Mutating a nanobody against a plant lectin domain

The target is the SUEL-type lectin domain of Arabidopsis thaliana beta-galactosidase 14: KDMRLKAVMRCPPEKQMVEVQFASFGDPTGTCGNFTMGKCSASKSKEVVEKECLGRNYCSIVVARETFGDKGCPEIVKTLAVQVKCE

The starting binder is a 123-residue nanobody: EVQLVESGGGLVQPGGSLRLSCAASGFTFSSSHMSWVRQAPGKGLEWIGVIFTDGDAYYNPSLKSLVTISRDNSKNTLYLQMNSLRAEDTATYYCARIEGSGNIFMVGERPIWGQGTTVTVSS

Modelled complex:
């Protein structure tokens, strides 16, 4: 059961997510167009986002270590940063 | 400094309705997506839904028929309307800011929340 906060992504009407330009679940920094991965990025971050979102107008991702199969850096609170291209 | 203050909780009878408010300050509310979550006693967090900056909302499918999320950007306030309340809806309700806009998101495992507002559904 989904008991965690979700990241919800959406394209404008009639567009779909065609590319994941950046994805990191870990310790990313930066802002639009300038995201940087930190040392703690889950290795499957982009794969997970691509599976849930490509080809869709709308997707949601549970922001939790279980979603990414992630056990790294257990002492930090991780952040999911995602940038997608809509066409 | 970002502050989120939830209010409007209280005791309500089964079948009743309640509207919760979340007063936001310290950031540009109209440019942030917002979310509601809840935590029943002794349970983990449950996602209720998200509302985008343009007012479009998406919901947890199990709660979709019971809740409506809305926002008033002129008052920096997020709302949660709950109807047909049941005992299992007893929980502390929290609002959360989602950083990012458009197709760009930064969401942490433990976002910054207010202190919450408690809803008790009991006869």
């Amino acid at each position: 059961k989904d008991m965690r906060l979700k990241a919800v992504m959406r394209c404008p009407p009639e567009k779909q997510m065609v590319e994941v330009q950046f994805a990191s679940f870990g310790d990313p920094t930066g802002t639009c167009g300038n995201f940087t991965m930190g040392k703690c990025s889950a290795s499957k971050s982009k794969e997970v986002v691509e599976k849930e979102c490509l080809g869709r107008n709308y997707c949601s991702i549970v922001v939790a270590r279980e979603t990414f199969g992630d056990k790294g850096c257990p002492e930090i609170v991780k952040t999911l940063a995602v940038q997608v291209k809509c066409e | 400094e970002v502050q989120l203050v939830e209010s409007g909780g209280g005791l309500v009878q089964p079948g009743g309705s309640l509207r919760l408010s979340c007063a936001a300050s310290g950031f540009t509310f109209s440019s942030s997506h917002m979310s509601w979550v809840r935590q029943a006693p002794g349970k983990g967090l449950e996602w209720i839904g998200v509302i985008f900056t343009d007012g479009d909302a998406y919901y947890n499918p199990s709660l979709k028929s019971l809740v409506t999320i809305s926002r008033d950007n002129s008052k920096n306030t997020l709302y949660l309307q709950m109807n047909s309340l049941r005992a299992e809806d007893t929980a502390t309700y929290y609002c959360a800011r989602i950083e990012g806009s458009g197709n760009i998101f930064m969401v942490g495992e433990r976002p910054i929340w207010g202190q919450g507002t408690t809803v008790t559904v009991s006869s």

The site lies mostly on the target's beta strands. The binder's CDR3 runs alongside one, making backbone hydrogen bonds to target Lys78, Leu80, Val82 and Val84. CDR2 covers target Val8 and forms salt bridges with target Arg10. Numbering is sequential along each chain and follows no antibody scheme.

All structures and binding effects here are computed predictions, not laboratory measurements. Each mutant is made from, and compared with, the incumbent, meaning the best binder so far.

1. This mutant combines Ser32 to Tyr, Phe105 to Tyr and Arg110 to Glu. Ser32 has no steady partner, Phe105 rests on target Val8 and Met9, and Arg110 touches target Val77. In the model, the mutations render the binder less sticky toward the target. No reliable pose emerges, but a hydroxyl at position 105 may suit its nonpolar neighbours poorly.

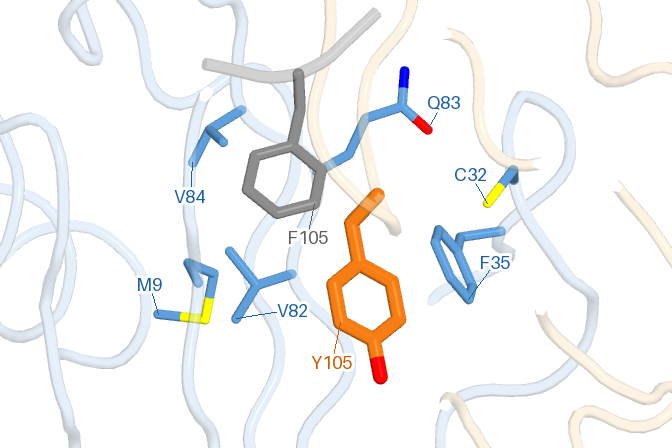
Phe105 to Tyr, with the old binder overlaid on the new pose, showing the old side chain in gray, the new in orange, and target residues including Met9 and Val82 in blue. Here and below, any dashes link polar atoms that lie close in one sampled model; the text goes by what most predictions agree on, which may be fewer bonds.

2. Asp54 to Phe, Phe105 to Trp and Met106 to Ile come together. Asp54 pairs with target Arg10, Phe105 meets target Val8 and Met9, and Met106 lies against target Pro28, Phe35, Thr79 and Ala81. The mutations compromise predicted affinity. The new contacts are uncertain, though phenylalanine cannot form the salt bridge, and tryptophan may crowd the paired strands.

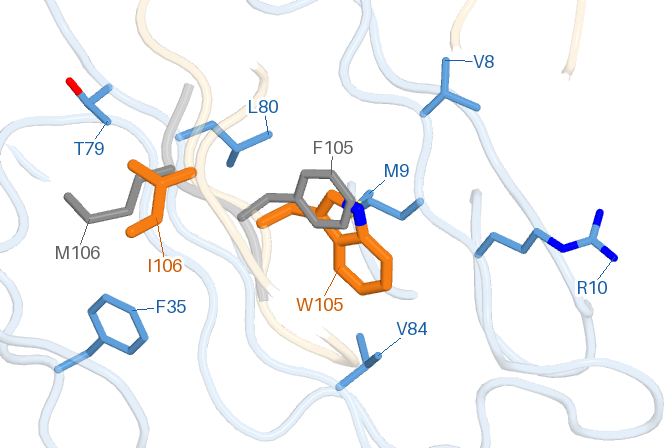
Phe105 to Trp and Met106 to Ile, with target Val8, Met9, Phe35 and Thr79.

3. Val50 to Tyr, Tyr58 to Trp and Phe105 to Gly alter neighbouring contacts. Val50 touches target Val8, binder Tyr58 meets the target's Arg10 and Tyr58, and Phe105 covers target Val8 and Met9. The set seems to diminish predicted affinity, though with some doubt. The pose is unsettled; glycine plausibly gives up nonpolar packing and loosens the CDR3 strand.

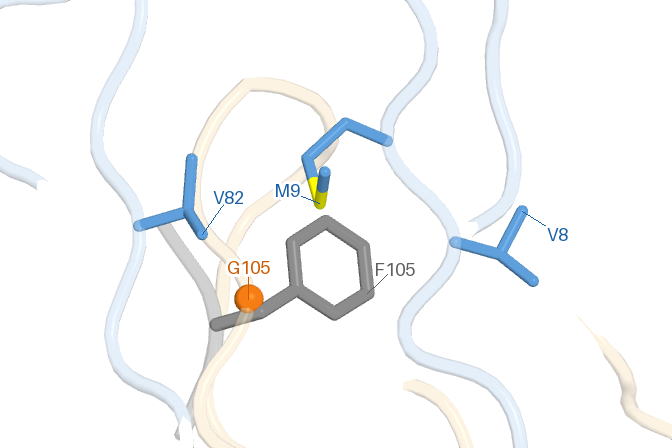
Phe105 to Gly, with target Val8, Met9 and Val82.

4. Asn103 to Val is paired with Arg110 to Phe. Asn103 hydrogen-bonds to the backbone of target Val84, while Arg110 leans on target Val77. Binding is evaluated for the pair, which is predicted to hurt it. Both mutations trade polar groups for hydrocarbon, but without a dependable pose the cause stays open.

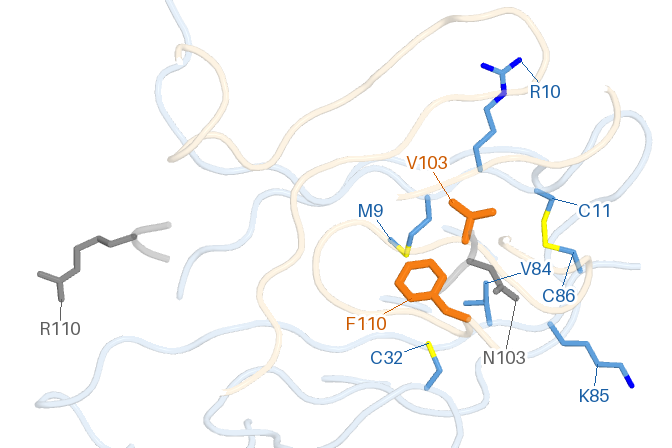
Asn103 to Val and Arg110 to Phe, with target Arg10, Val84 and Cys86.

5. Tyr58 to Phe and Phe105 to Met change the residues facing target Arg10 and Tyr58, and target Val8 and Met9, respectively. The modelled binder is no more or less sticky, so the start remains the incumbent. Both residues keep their partners, with Phe58 adding target Val8 and Met105 adding target Ala7. This suggests that neither the hydroxyl at 58 nor the ring at 105 is essential.

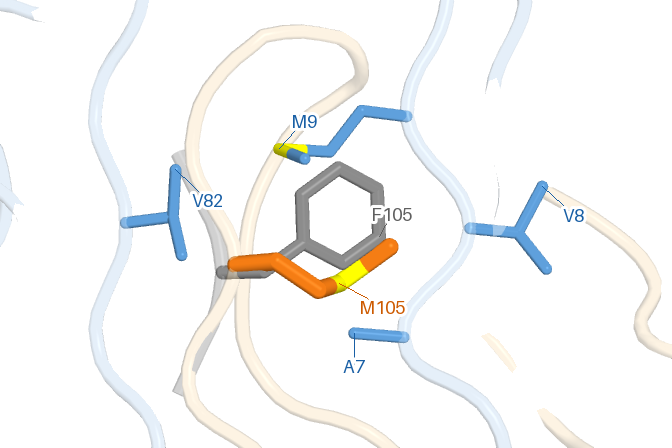
Phe105 to Met, with target Ala7, Val8, Met9 and Val82.

6. Ser35 to Trp accompanies Val50 to Leu. Ser35, in CDR1, grazes target Leu5, and Val50 sits against target Val8. The mutations compromise computed affinity. The binder cannot be placed with confidence, but both side chains grow, and there may be too little room for them.

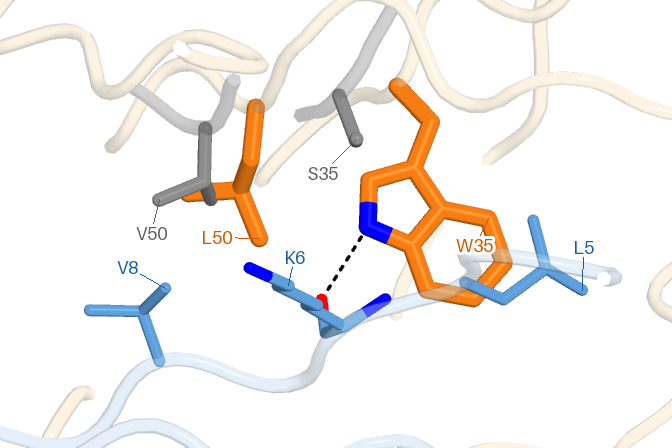
Ser35 to Trp and Val50 to Leu, with target Leu5, Lys6 and Val8.

7. This mutant carries Tyr58 to Arg, Val107 to Ser and Arg110 to Val. Binder Tyr58 touches target Arg10 and Tyr58, Val107 nestles among target Leu5, Ala7 and Val63, and Arg110 meets target Val77. The combination diminishes predicted affinity. No trustworthy pose results, but serine may serve the hydrophobic patch poorly, and Arg58 may repel target Arg10.

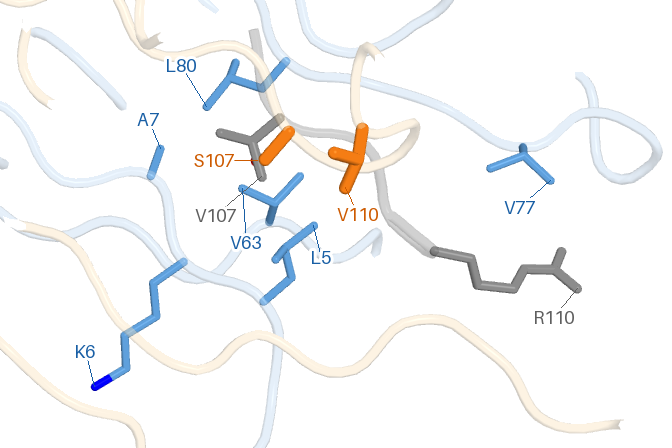
Val107 to Ser and Arg110 to Val, with target Leu5, Ala7, Val63 and Val77.

8. Tyr58 to Asp joins Ile104 to Ser and Glu109 to Ala. Binder Tyr58 lies by target Arg10 and Tyr58, and Ile104 by target Cys32, Phe35 and Gln83. Glu109 touches target Phe25 and Lys78 and forms a salt bridge with target Arg65. The set neither helps nor hurts predicted binding, and it is not kept. The pose is too uncertain to explain why so much side chain can be spared.

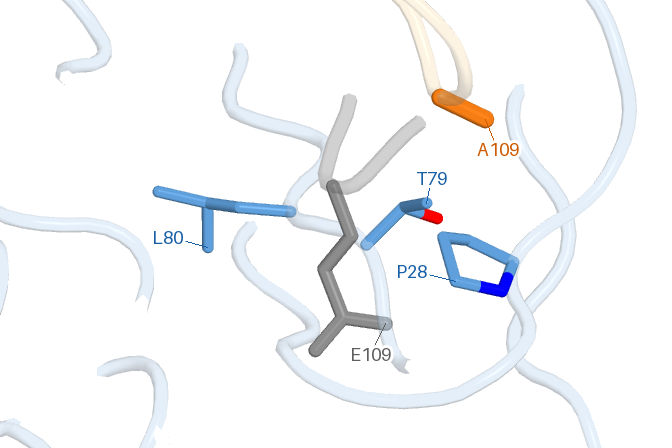
Glu109 to Ala, with the old binder overlaid on the new pose beside target Pro28, Thr79 and Leu80.

9. Phe105 to Ala and Arg110 to Gly shorten the residues that contact target Val8 and Met9, and target Val77, respectively. The pair renders the binder less sticky in the prediction. The geometry is unresolved, but alanine may be too small to pack well, and glycine may make CDR3 more costly to order.

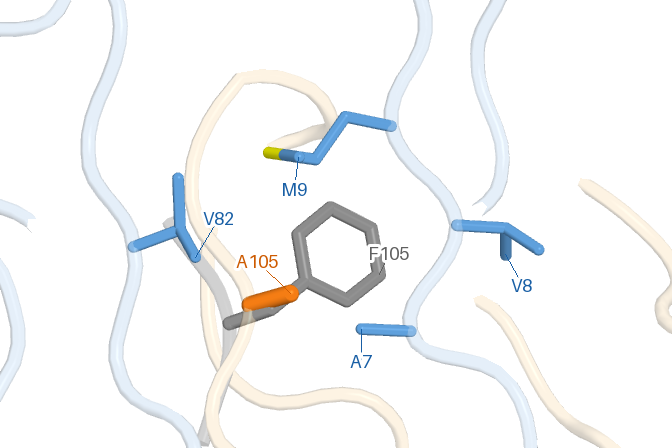
Phe105 to Ala, with target Ala7, Val8, Met9 and Val82.

10. Gly108 to Ser comes with Arg110 to Glu. Gly108 brushes target Leu5, Val63, Lys78 and Thr79, and Arg110 rests on target Val77. The mutations boost predicted affinity, and this mutant becomes the incumbent. Ser108 still makes only glancing contact, Glu110 keeps target Val77, and binder Gly102 gains a backbone hydrogen bond with target Arg10. A negative charge may suit the surroundings of target Lys78, or serine may steady the loop. Glu110 also appears in mutant 1, so it does not guarantee a gain.

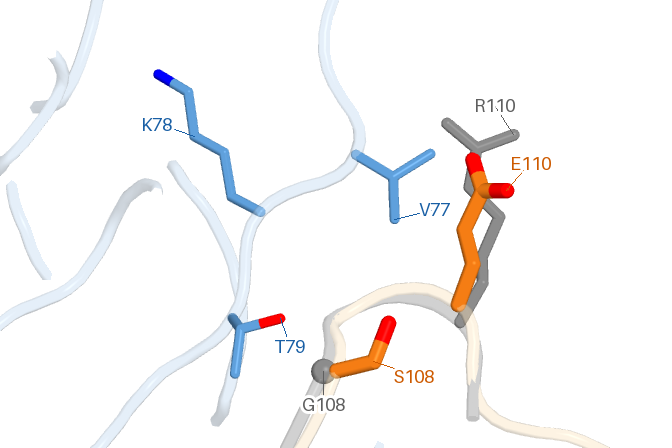
Gly108 to Ser and Arg110 to Glu, with target Val77, Lys78 and Thr79.

11. Val50 to Phe and Asn103 to Phe are made on this new background. Val50 touches target Val8, while Asn103 hydrogen-bonds to target Val84 and lies against target Cys86. The pair greatly diminishes modelled affinity. No pose is reliable, but every mutant that enlarges Val50 has fared poorly, which points to crowding there.

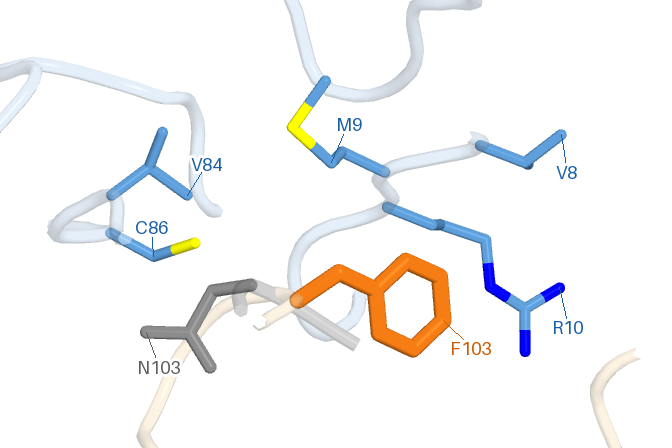
Asn103 to Phe, with target Met9, Arg10, Val84 and Cys86.

12. Tyr58 to Asp is combined with Asn103 to Tyr. Binder Tyr58 now rests on target Tyr58, and Asn103 engages target Val84 and Cys86. Binding is evaluated for the pair, which is predicted to hurt it badly. The contacts are too uncertain to say why. Asp58 is tolerated in mutant 8, so any cost it carries seems to depend on the surrounding sequence.

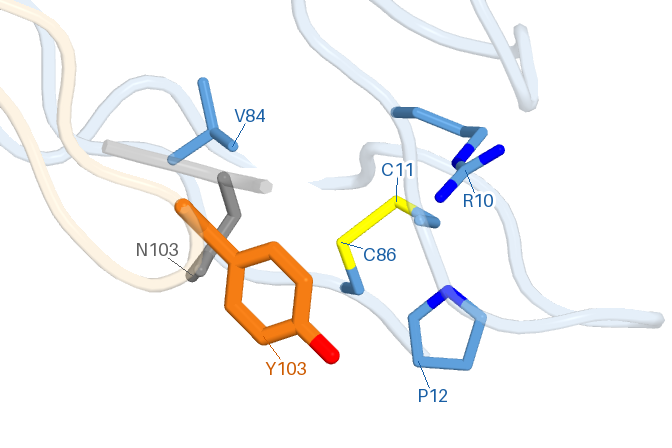
Asn103 to Tyr, with target Arg10, Pro12, Val84 and Cys86.

13. Tyr58 to His accompanies Ile104 to Ser. Binder Tyr58 touches target Tyr58, and Ile104 covers target Cys32, Phe35 and Gln83. The mutations render the modelled binder far stickier, and both pass into the incumbent. His58 keeps its partner, while Ser104 lets go of target Phe35 only. Elsewhere, binder Leu45 and Trp47 gain contacts with target Met3, and binder Phe52 reaches target Met9. The smaller side chains may let the binder settle closer, though neither can be credited alone.

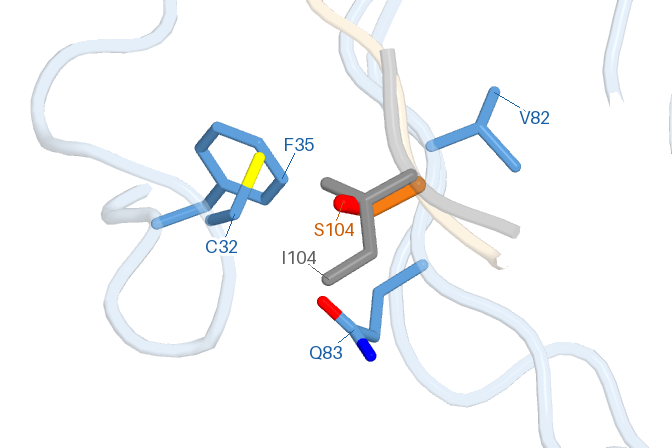
Ile104 to Ser, with target Cys32, Phe35, Val82 and Gln83.

14. Gly102 to Tyr, Asn103 to Thr and Ser104 to Phe alter consecutive CDR3 residues. Gly102 skims target Met9 and Arg10, Asn103 hydrogen-bonds to target Gln83 and Val84, and Ser104 touches target Cys32 and Gln83. The mutations compromise predicted affinity. Tyr102 hydrogen-bonds to target Arg10 and Phe104 reaches target Phe35, but Thr103 retains only the backbone bond to target Val84. Binder Trp47 also loses target Met3. The lost interactions may outweigh the added aromatic packing.

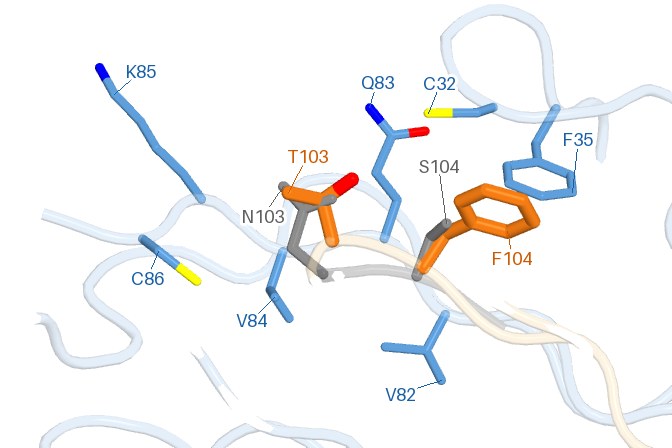
Asn103 to Thr and Ser104 to Phe, with target Cys32, Phe35, Gln83 and Val84.

15. This mutant combines Asn103 to Tyr, Phe105 to Val and Glu109 to Asp. Asn103 bonds to target Gln83 and Val84, Phe105 contacts target Ala7, Met9, Leu80 and Val82, and Glu109 engages target Arg65, Val77 and Lys78. The set seems to enhance predicted affinity slightly and is kept. Tyr103 lies against target Pro12, Val84 and Cys86, Val105 retains most of the old packing, and Asp109 holds target Lys78 but loses the salt bridge. Tyrosine's packing and valine's preference for strands may offset that loss. Given mutant 12, the value of Tyr103 probably depends on context.

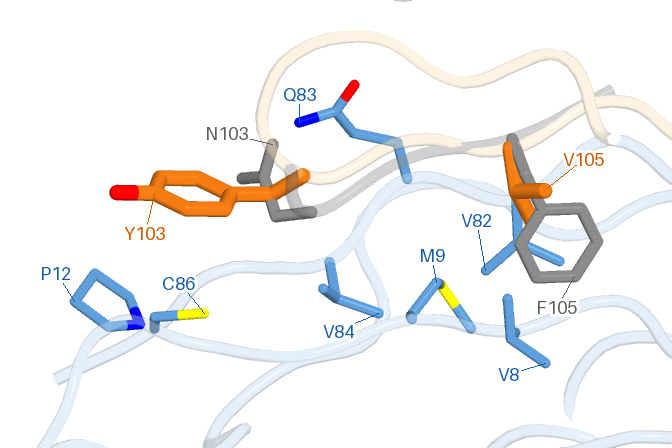
Phe105 to Val and Asn103 to Tyr, with target Met9, Pro12, Val82, Val84 and Cys86.

The best design is mutant 15, predicted to bind far better than the start. It carries His58, Tyr103, Ser104, Val105, Ser108, Asp109 and Glu110: EVQLVESGGGLVQPGGSLRLSCAASGFTFSSSHMSWVRQAPGKGLEWIGVIFTDGDAHYNPSLKSLVTISRDNSKNTLYLQMNSLRAEDTATYYCARIEGSGYSVMVSDEPIWGQGTTVTVSS

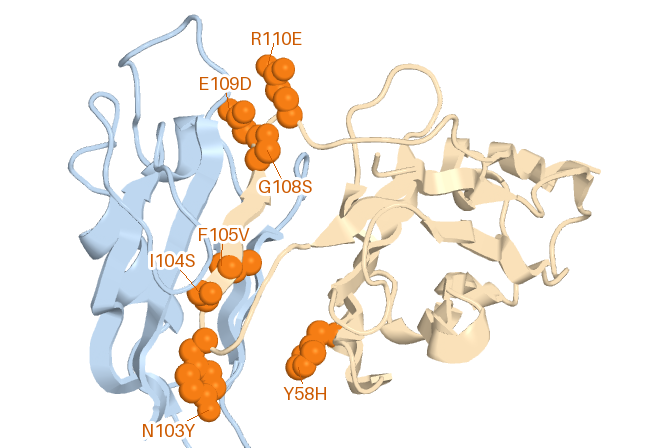
The whole final complex, with the target in pale blue, the binder in pale orange and the side chains that differ from the start as orange spheres.

The predictions favor a CDR3 that pairs with the target's strand through the backbones of binder residues 103, 105, 107 and 109. Nonpolar side chains suit its middle: Val, Met or Phe at 105, Met at 106 and Val at 107. On either side, the best binder has Tyr at 103, small serines at 104 and 108, and acidic residues at 109 and 110, although a salt bridge to target Arg65 appears dispensable. In CDR2, the favored arrangement is a compact Val50 and an aromatic Phe52 over target Val8, Asp54 and Asp56 beside target Arg10, and a modest ring such as His58 against target Tyr58.

The predictions argue against enlarging binder position 50, placing Gly, Ala, Tyr or Trp at 105, making 107 polar, or putting hydrophobic residues or Gly at 110. Since every mutant changes several residues, each of these preferences is an inference from combinations.